# Self-Test: Binding the Glycine-Rich Face of an FeS Cluster Biogenesis Domain

The target is a bacterial FeS cluster biogenesis domain-containing protein, from a family that helps cells assemble iron–sulfur clusters. The site poses a mixed chemical problem. Its strands and helices offer greasy side chains (F12, L15, I41, V43, L44, F85, V87), which reward well-shaped nonpolar packing. Beside them runs a loop, G32 to G34, with almost no side chains to grip, so a binder must use its exposed backbone or lie flat against it. Acidic residues such as D42 and E64 add charge that a binder must match or avoid.

The binder is an antibody Fv, with heavy chain HC and light chain LC, each numbered sequentially along the chain shown. All structures and binding outcomes here are computed by a structure prediction model; nothing has been measured in the laboratory.

Target sequence: MLEITKTAVRQFKKLLTNSEVKDGVIRIYASGGGCCPSYGIDVLKEGLKGDKLIEKDGIKIYVEPPVFYGLKNGKISYSYLKKGFNVKQPSCC

Starting antibody: VH: QVQLTESGPGLVAPSQSLSITCTVSGFELEFMDVHWVRQPPGKGLEWLVVILLGDKKAYNSALKSRLSISKDNSKSQVFLKMNSLQTDDTAMYYCARMGYNTYWGQGTTLTVSS VL: DIELTQSPATLSVTPGDSVSLSCRASQSVGAYLHWYQQKSHESPRLLIKYASKLDSGIPSRFSGSGSGTDFTLSINSVETEDFGMYFCQQHYDGPLTFGGGTKLEIK

Co-folded model of the target and the binder:
């Protein structure tokens, strides 16, 4: 199962608070569909049809199906040192 | 509302370097993918480079040796550099976000000429 | 690199006609294919994302279909503001690539 760490959720909450989208949700998408994609984050009014929903620490995180299945047993975290997200996928090419 | 705005030198001599800035507003840059795309006059779009979450980067393979990309999240700015400019690098240069919601800047023209 | 081939290169039509634009990928891109419109002196405008999903604010006369390697953008009853360039773009694998474009012009 995809793990989204507390550090990542904290940053998602910050993004939601600063967003112009009222009562928004986080959406995680693949920047591409290849073997080792990069991942993007959007704030949307609602999830898209077919998205997988992860609820954690009071927020809704929708994950694009290719991302959800491609990151099975993966981890999304945030590094304060690098000031950025980190995405770990154990079976990337 | 998300906006991207490019700014650059306009005219540069051959063999010199390009430095173009993309300024972002309406969304926190640290959460954005930011792409650079160019369009030579009368021609199609050519993807150049992206900076992604965690400062991951990907480059157009034909141009990789001449390109670099960086950002400053506190200034909401993304920087494109291109070395060893030639006249065929003359183009409109756009920065863009290509997520579920897509936003393009208005572009900035680069002319490479003696 | 994934090559996208658009056809025809130019399509001349009268307002009210219905048209289809083709984009063919050199290898499967799944549904990671997007369509842009670009008018003279303007930035590209996203029309269709993920092969078939209409972007917000795009008129319903635009539609997209296809998956894998063969994709179609359809315009039902072309309006005068629709003339311009249309590009497909794959977001399946890096480097991202665009098709060469189809020019939609008035007959």
């Amino acid at each position: 199962m995809l793990e989204i760490t507390k550090t990542a959720v904290r940053q998602f909450k910050k993004l939601l608070t600063n967003s112009e989208v009222k009562d928004g949700v986080i959406r995680i998408y693949a920047s591409g569909g290849g073997c080792c994609p990069s991942y993007g984050i959007d704030v949307l009014k609602e999830g898209l049809k077919g998205d997988k929903l992860i609820e954690k620490d009071g927020i809704k995180i929708y994950v694009e199906p290719p991302v959800f299945y491609g990151l099975k047993n993966g981890k999304i975290s945030y590094s304060y040192l690098k000031k950025g997200f980190n995405v770990k996928q154990p079976s990337c090419c | 509302q998300v906006q991207l705005t490019e700014s650059g030198p306009g005219l540069v001599a051959p063999s010199q370097s390009l430095s173009i800035t993309c300024t972002v507003s309406g969304f926190e840059l640290e959460f954005m993918d930011v792409h650079w795309v160019r369009q030579p006059p009368g021609k199609g779009l050519e993807w150049l480079v992206v900076i992604l979450l965690g400062d991951k980067k990907a480059y157009n393979s034909a141009l990789k040796s001449r390109l670099s990309i960086s950002k400053d999240n506190s200034k909401s700015q993304v920087f494109l550099k291109m070395n060893s400019l030639q006249t065929d690098d003359t183009a409109m240069y756009y920065c863009a976000r290509m997520g579920y919601n897509t936003y393009w800047g208005q572009g900035t023209t680069l002319t490479v000429s003696s | 690199d994934i090559e996208l081939t658009q056809s025809p290169a130019t399509l001349s039509v009268t307002p009210g006609d219905s048209v289809s634009l083709s984009c063919r990928a050199s290898q499967s891109v799944g549904a990671y294919l997007h369509w842009y419109q670009q008018k003279s002196h303007e930035s590209p405008r996203l029309l269709i994302k993920y092969a078939s999903k209409l972007d917000s604010g795009i008129p319903s006369r635009f539609s997209g279909s296809g998956s894998g390697t063969d994709f179609t953008l359809s315009i039902n009853s072309v309006e005068t503001e629709d003339f311009g360039m249309y590009f497909c773009q794959q977001h399946y694998d890096g480097p991202l690539t665009f098709g060469g474009g189809t020019k939609l012009e008035i007959k």

For each variant, guess the outcome before reading the prediction. Each is compared with the best design so far, which at first is the starting antibody.

## HC N101R

N101 sits in CDR-H3. What happens when this small polar side chain becomes a long, positively charged one?

Prediction: the mutation leaves binding about unchanged, and the best design so far stays as it is. N101 only grazes the target's D42, V43 and L44, and R101 merely grazes D42. The opposite charges could attract, but no salt bridge forms in the model, which may be why nothing is gained.

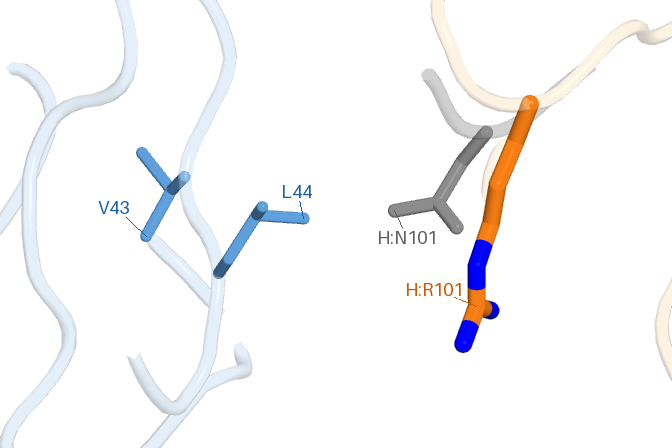
Close-up of HC N101R, with the old side chain in gray, the new one in orange and target residues V43 and L44 in blue. Only one of the repeated predictions is pictured each time, with dashes for its possible hydrogen bonds; the text follows the consensus of the predictions, so the two can differ.

## HC Y100I

Y100 is also in CDR-H3. Can a branched, greasy isoleucine replace its aromatic ring?

Prediction: Y100I is expected to diminish binding, so it is dropped. Y100 packs on the target's L44 and L48, while its backbone hydrogen-bonds to D42. The model cannot place I100 reliably. Isoleucine is nonpolar too, so the likely loss is the broad, flat surface of the ring.

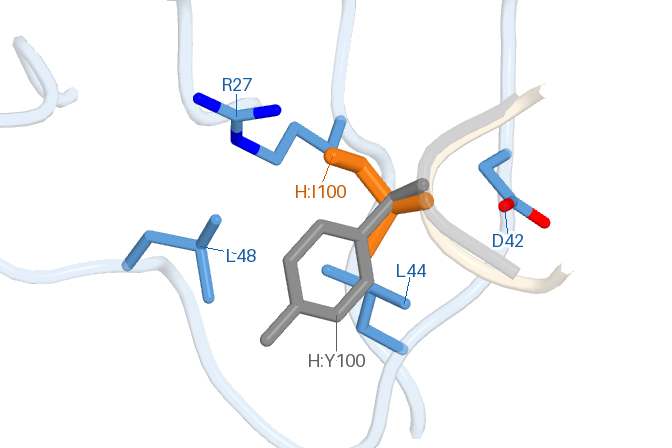
Close-up of HC Y100I with target residues R27, D42, L44 and L48.

## HC M98H

M98 is a flexible, nonpolar CDR-H3 residue. What does a polar histidine ring do here?

Prediction: binding is predicted to diminish, and M98 is kept. The old side chain has only slight contact with the target's Y29, and the new one has no dependable position. So few contacts are at stake that they do not explain the result.

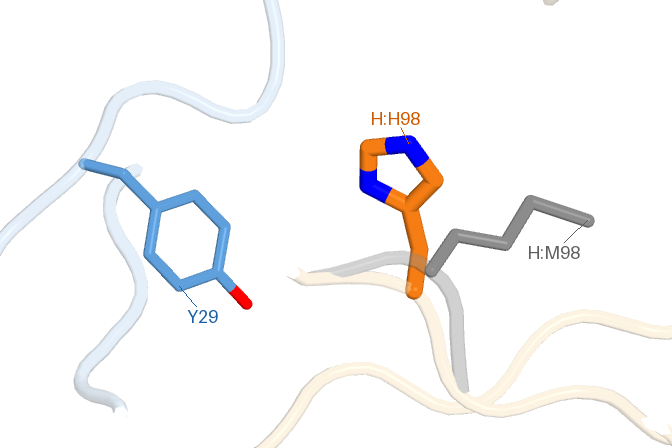
Close-up of HC M98H with target residue Y29.

## HC Y100D

Back at position 100, what if the ring gives way to a short, negatively charged side chain?

Prediction: this variant, too, is predicted to diminish binding, and Y100 remains. The packing on the target's L44 and L48 is no longer seen, and D100 has no reliable placement. An acid is a poor match for two leucines, and the target's nearby D42 carries the same charge.

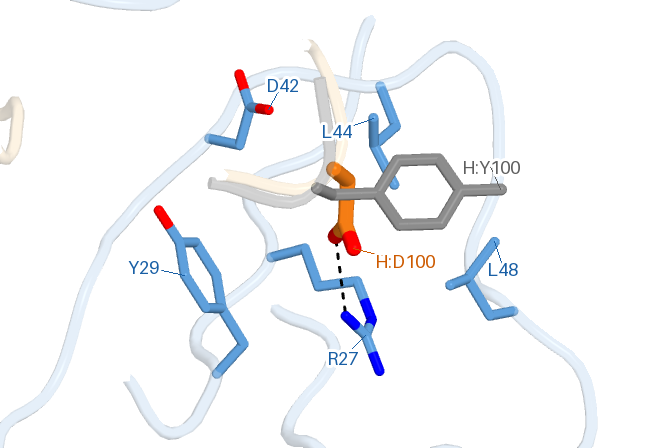
Close-up of HC Y100D with target residues R27, Y29, D42, L44 and L48.

## LC Y32T

Y32 lies in CDR-L1. How much depends on its large ring, if a small threonine takes over?

Prediction: little changes; binding is modelled as about the same, and the mutation is not carried forward. Y32 packs on the target's G33, E64 and P66, whereas T32 just touches E64. The model seems to tolerate losing this packing, perhaps because it lies apart from the greasy strands.

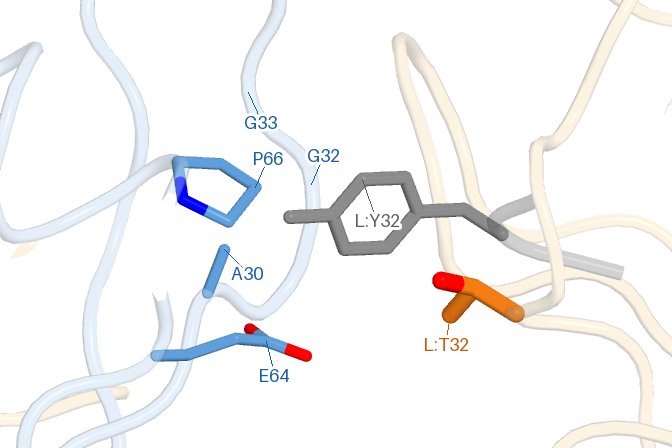
Close-up of LC Y32T with target residues A30, G32, G33, E64 and P66.

## HC L53F

L53 is in CDR-H2. What follows from exchanging one greasy side chain for a larger, aromatic one?

Prediction: L53F is predicted to boost binding, and it is carried forward. L53 packs on the target's I41 and F85; F53 keeps both and adds Y39, G40 and V87. The larger ring probably covers more of this nonpolar surface. Elsewhere, HC D33 now packs on G40 and HC K56 hydrogen-bonds to Q89.

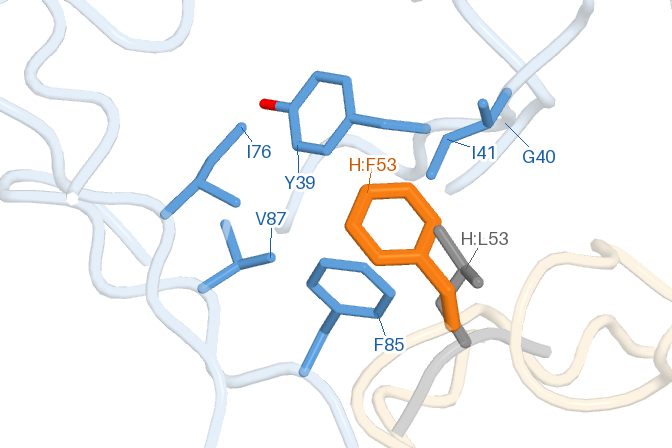
Close-up of HC L53F with target residues Y39, G40, I41, I76, F85 and V87.

## HC Y100F

Phenylalanine is tyrosine without the hydroxyl. Does position 100 need that group?

Prediction: apparently not, since binding is expected to stay about level. The best design so far, now carrying F53, keeps Y100. F100 retains the packing on the target's L44 and L48 and the backbone hydrogen bond to D42. With the I and D variants, this suggests that the aromatic ring matters more than the hydroxyl.

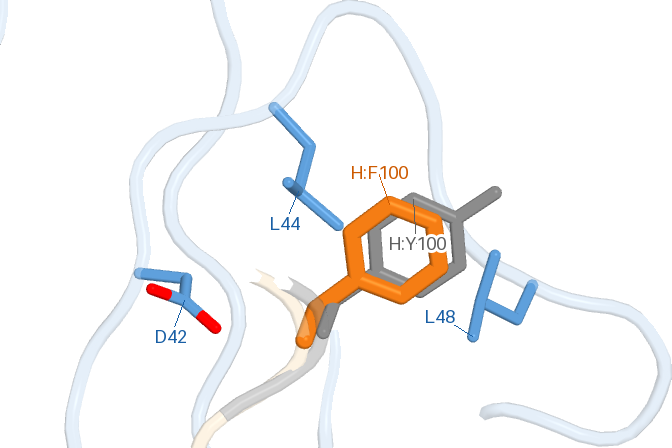
Close-up of HC Y100F with target residues D42, L44 and L48.

## LC L96F

L96 belongs to CDR-L3. Does a bigger ring help here, next to the glycine-rich loop?

Prediction: the mutation is predicted to diminish binding by a large margin, so L96 stays. L96 packs on the target's G32, but F96 only brushes S31 and G32. HC D33 also loses its contacts with Y29 and S31, while HC Q1, F27 and E28 gain some. The ring may simply be too bulky for this spot.

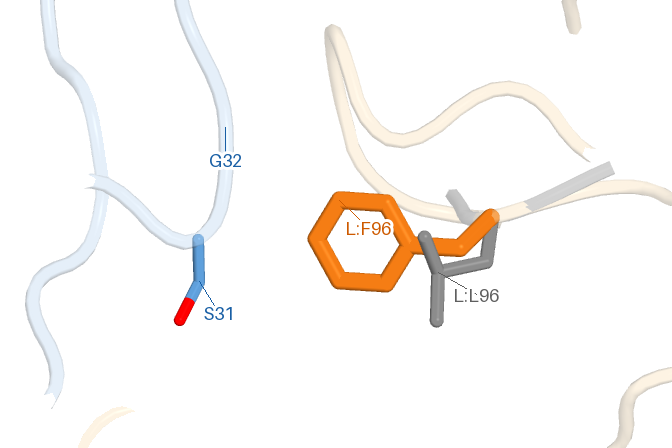
Close-up of LC L96F, the old binder laid onto the new pose, with target residues S31 and G32.

## HC G54S

G54 follows F53 in CDR-H2. What does one small polar side chain do where there was none?

Prediction: a large drop in binding is predicted, and glycine is kept. G54 has only marginal contact with the target's F85, and S54 cannot be placed with confidence. The contacts say little, but glycine's unusual backbone freedom may matter here.

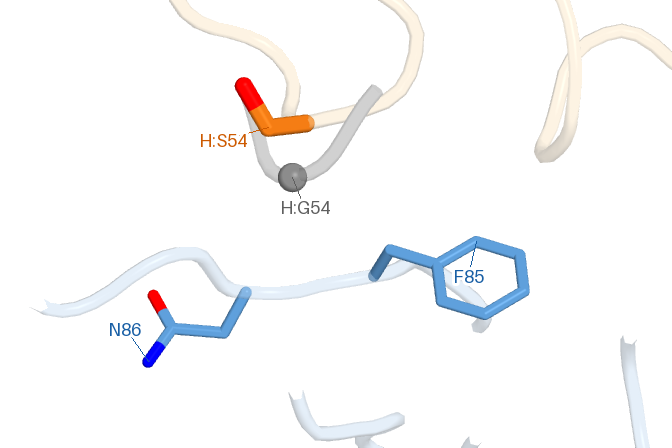
Close-up of HC G54S with target residues F85 and N86.

## HC K56R and HC G99A

Two mutations arrive together: K56R in CDR-H2 keeps a positive charge, and G99A in CDR-H3 adds a methyl group. What does the pair do?

Prediction: together they are predicted to boost binding greatly, and both are carried forward. R56 keeps the hydrogen bond to the target's Q89 and adds packing on V87. A99 packs on Y29 and D42, which G99 merely grazed. HC M32 gains L15 and D42, although HC F27 and D33 lose some contacts. Added nonpolar contact may help, but the two contributions cannot be separated.

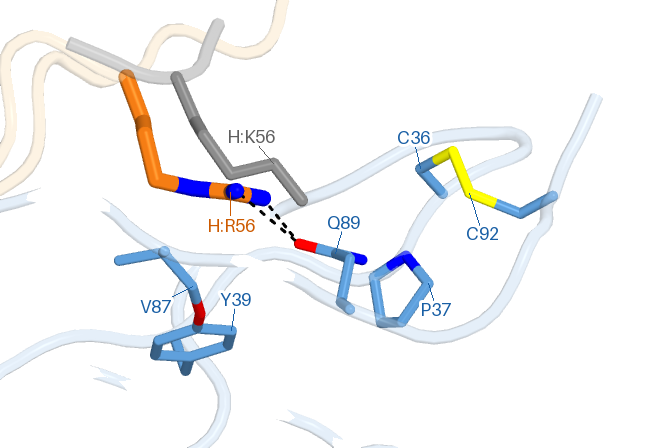
Close-up of HC K56R with target residues C36, P37, Y39, V87, Q89 and C92.

## HC F53V and HC G54A

Now two neighbors in CDR-H2 change: F53 shrinks to valine, and G54 gains a methyl group. Do they work as a pair?

Prediction: the pair is modelled to diminish binding, so F53 and G54 remain. V53 still packs on the target's Y39, I41 and F85 but gives up I76 and V87. A54 gains packing on F85 and N86. HC M32 also loses L15 and D42. Valine's smaller surface is a plausible cause, though the pair leaves the blame unassigned.

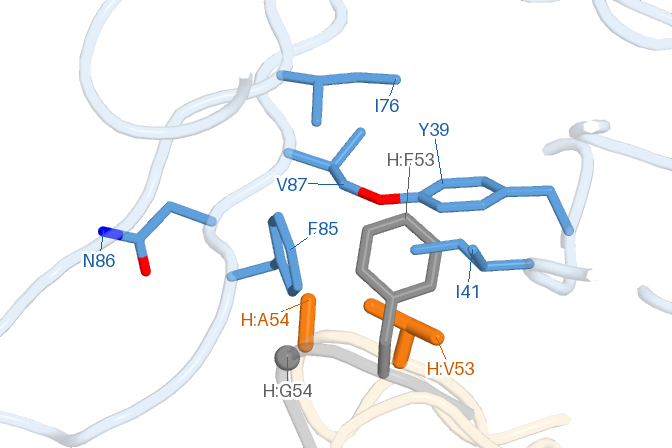
Close-up of HC F53V and HC G54A with target residues Y39, I41, I76, F85, N86 and V87.

## HC H35Y and LC G94A

H35 is in CDR-H1 and G94 in CDR-L3. What if the first becomes a larger ring and the second gains a methyl group?

Prediction: binding is predicted to fall steeply, and neither mutation is kept. Y35 still hydrogen-bonds to the target's S31 and adds contacts with G32. A94 packs on G33 but loses G94's backbone pairing with it. HC M32 drops its packing on L15, D42 and V43. Extra bulk at position 35 may disturb the fit, but this variant cannot say which mutation does the harm.

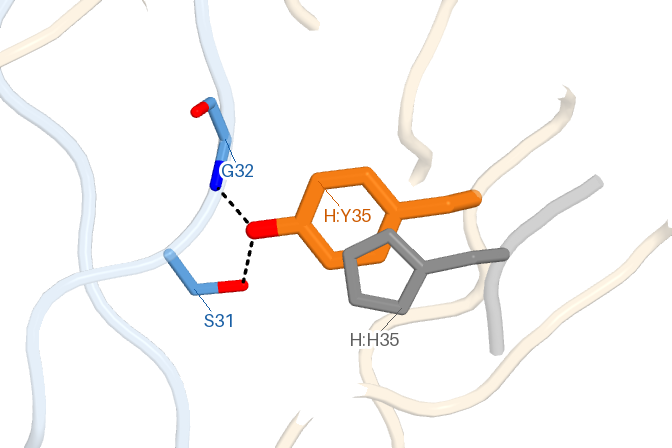
Close-up of HC H35Y with target residues S31 and G32.

## HC E30A

E30 is an acidic CDR-H1 residue. Is its side chain dispensable?

Prediction: its removal is expected to diminish binding, and E30 stays. E30 has just a faint contact with the target's Y78, and A30 has no steady one. HC L52 also stops packing on Y39. These small changes do not clearly explain the outcome.

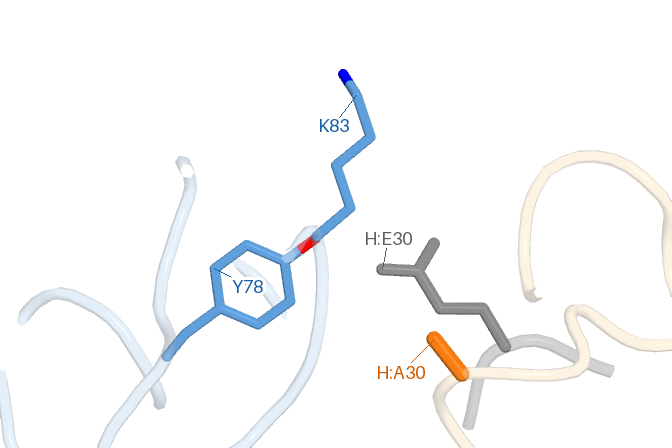
Close-up of HC E30A with target residues Y78 and K83.

## LC G94F

Position 94 returns, this time alone and with a full aromatic ring. What does phenylalanine do beside the glycine-rich loop?

Prediction: G94F is predicted to boost binding and joins the best design so far. F94 loses the backbone pairing with the target's G33, just as A94 did, but packs on S31, G32, G33 and S38. A broad ring plausibly suits a surface with so few side chains. HC H35 gives up its contacts with S31, while HC E30 and F31 gain packing on F85 and I41.

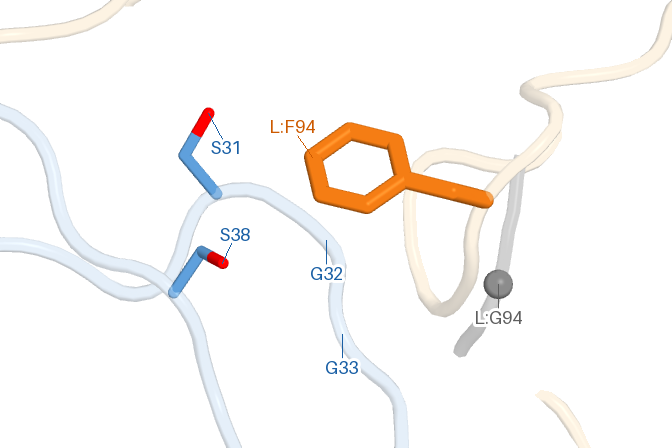
Close-up of LC G94F, the old binder laid onto the new pose, with target residues S31, G32, G33 and S38.

## HC G54S again

The same serine is tried in the improved design. Does the new background change the answer?

Prediction: it is still predicted to diminish binding, so G54 survives. S54 grazes the target's F85, where G54 grazed both F85 and V87. HC E28, E30 and F31 each lose a packing contact, despite new ones at HC F53, HC Y100 and LC H91. As before, glycine's flexibility is a possible reason.

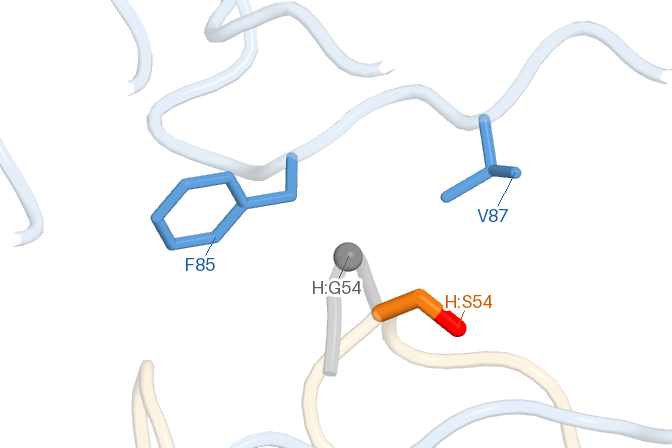
Close-up of HC G54S with target residues F85 and V87.

## LC D93S

D93 is in CDR-L3. Does binding depend on its charged side chain?

Prediction: binding is computed to hold about steady, and D93 is retained. D93 hydrogen-bonds through its side chain to the target's G34 backbone and packs there; S93 only skims G32, G33 and G34. HC R56 and LC F94 each lose a contact as well. The model appears to place little weight on this bond.

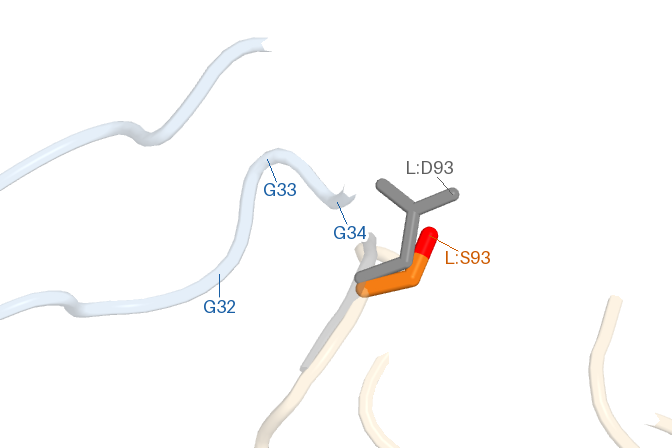
Close-up of LC D93S with target residues G32, G33 and G34.

## HC R97S

R97 is a positively charged CDR-H3 residue. Can a short, neutral serine stand in?

Prediction: R97S is predicted to diminish binding, so arginine is kept. R97 forms a salt bridge with the target's D42 and a side-chain hydrogen bond to I41's backbone. S97 has no lasting contact. New backbone bonds to D42 from HC Y100 and N101 do not make up the difference, probably because the charge pairing is gone.

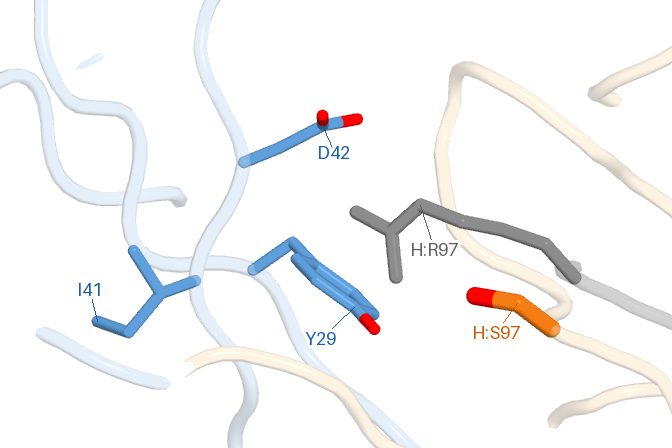
Close-up of HC R97S with target residues Y29, I41 and D42.

## HC G54S and LC D93S

Finally, two serines already seen separately are combined. Do they behave differently together?

Prediction: the combination is predicted to diminish binding, and neither is adopted. S54 has no steady contact with the target, and S93 again just skims G32 to G34. HC F53 loses packing on F12 and I76. Since D93S alone changed little, G54S is the likelier source of the loss.

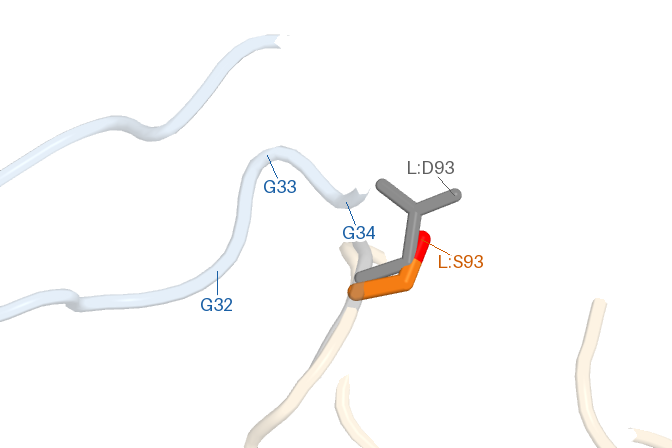
Close-up of LC D93S with target residues G32, G33 and G34.

## The best design overall

The best design carries HC L53F, HC K56R, HC G99A and LC G94F. It is predicted to bind far better than the starting antibody.

Final antibody: VH: QVQLTESGPGLVAPSQSLSITCTVSGFELEFMDVHWVRQPPGKGLEWLVVILFGDRKAYNSALKSRLSISKDNSKSQVFLKMNSLQTDDTAMYYCARMAYNTYWGQGTTLTVSS VL: DIELTQSPATLSVTPGDSVSLSCRASQSVGAYLHWYQQKSHESPRLLIKYASKLDSGIPSRFSGSGSGTDFTLSINSVETEDFGMYFCQQHYDFPLTFGGGTKLEIK

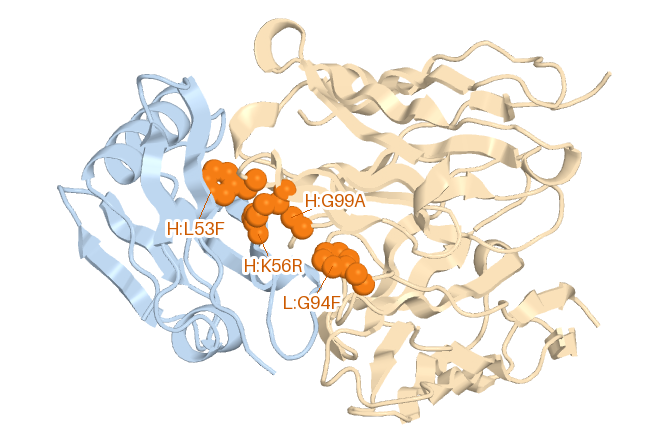
The whole final complex, with the target in pale blue, the binder in pale orange and the side chains that differ from the start as orange spheres.

## What this target wants from a binder

The predictions favor a large aromatic side chain at HC 53, where F53 reaches the target's F12, I41, I76, F85 and V87. Leucine does less well, and valine fared worse, though only alongside G54A. At HC 100 they favor an aromatic ring against L44 and L48: Y and F rank alike, while I and D lose ground.

HC 97 calls for a positive charge to pair with D42. At LC 94, phenylalanine suits the glycine-rich loop. Alanine there appeared only in a losing pair, so its own effect is unknown. R56 and A99 in HC are worth keeping together, since their separate shares were never tested.

The predictions advise against serine at HC 54, phenylalanine at LC 96, histidine at HC 98 and alanine at HC 30, even where contacts explain little. Tyrosine at HC 35 remains unresolved, having been tried only with LC G94A. HC 101, LC 32 and LC 93 look tolerant of the single changes tried, so they offer room to adjust other properties. The broader lesson is to match ring to greasy surface and charge to opposite charge, and not to assume that more contacts or more bulk will help.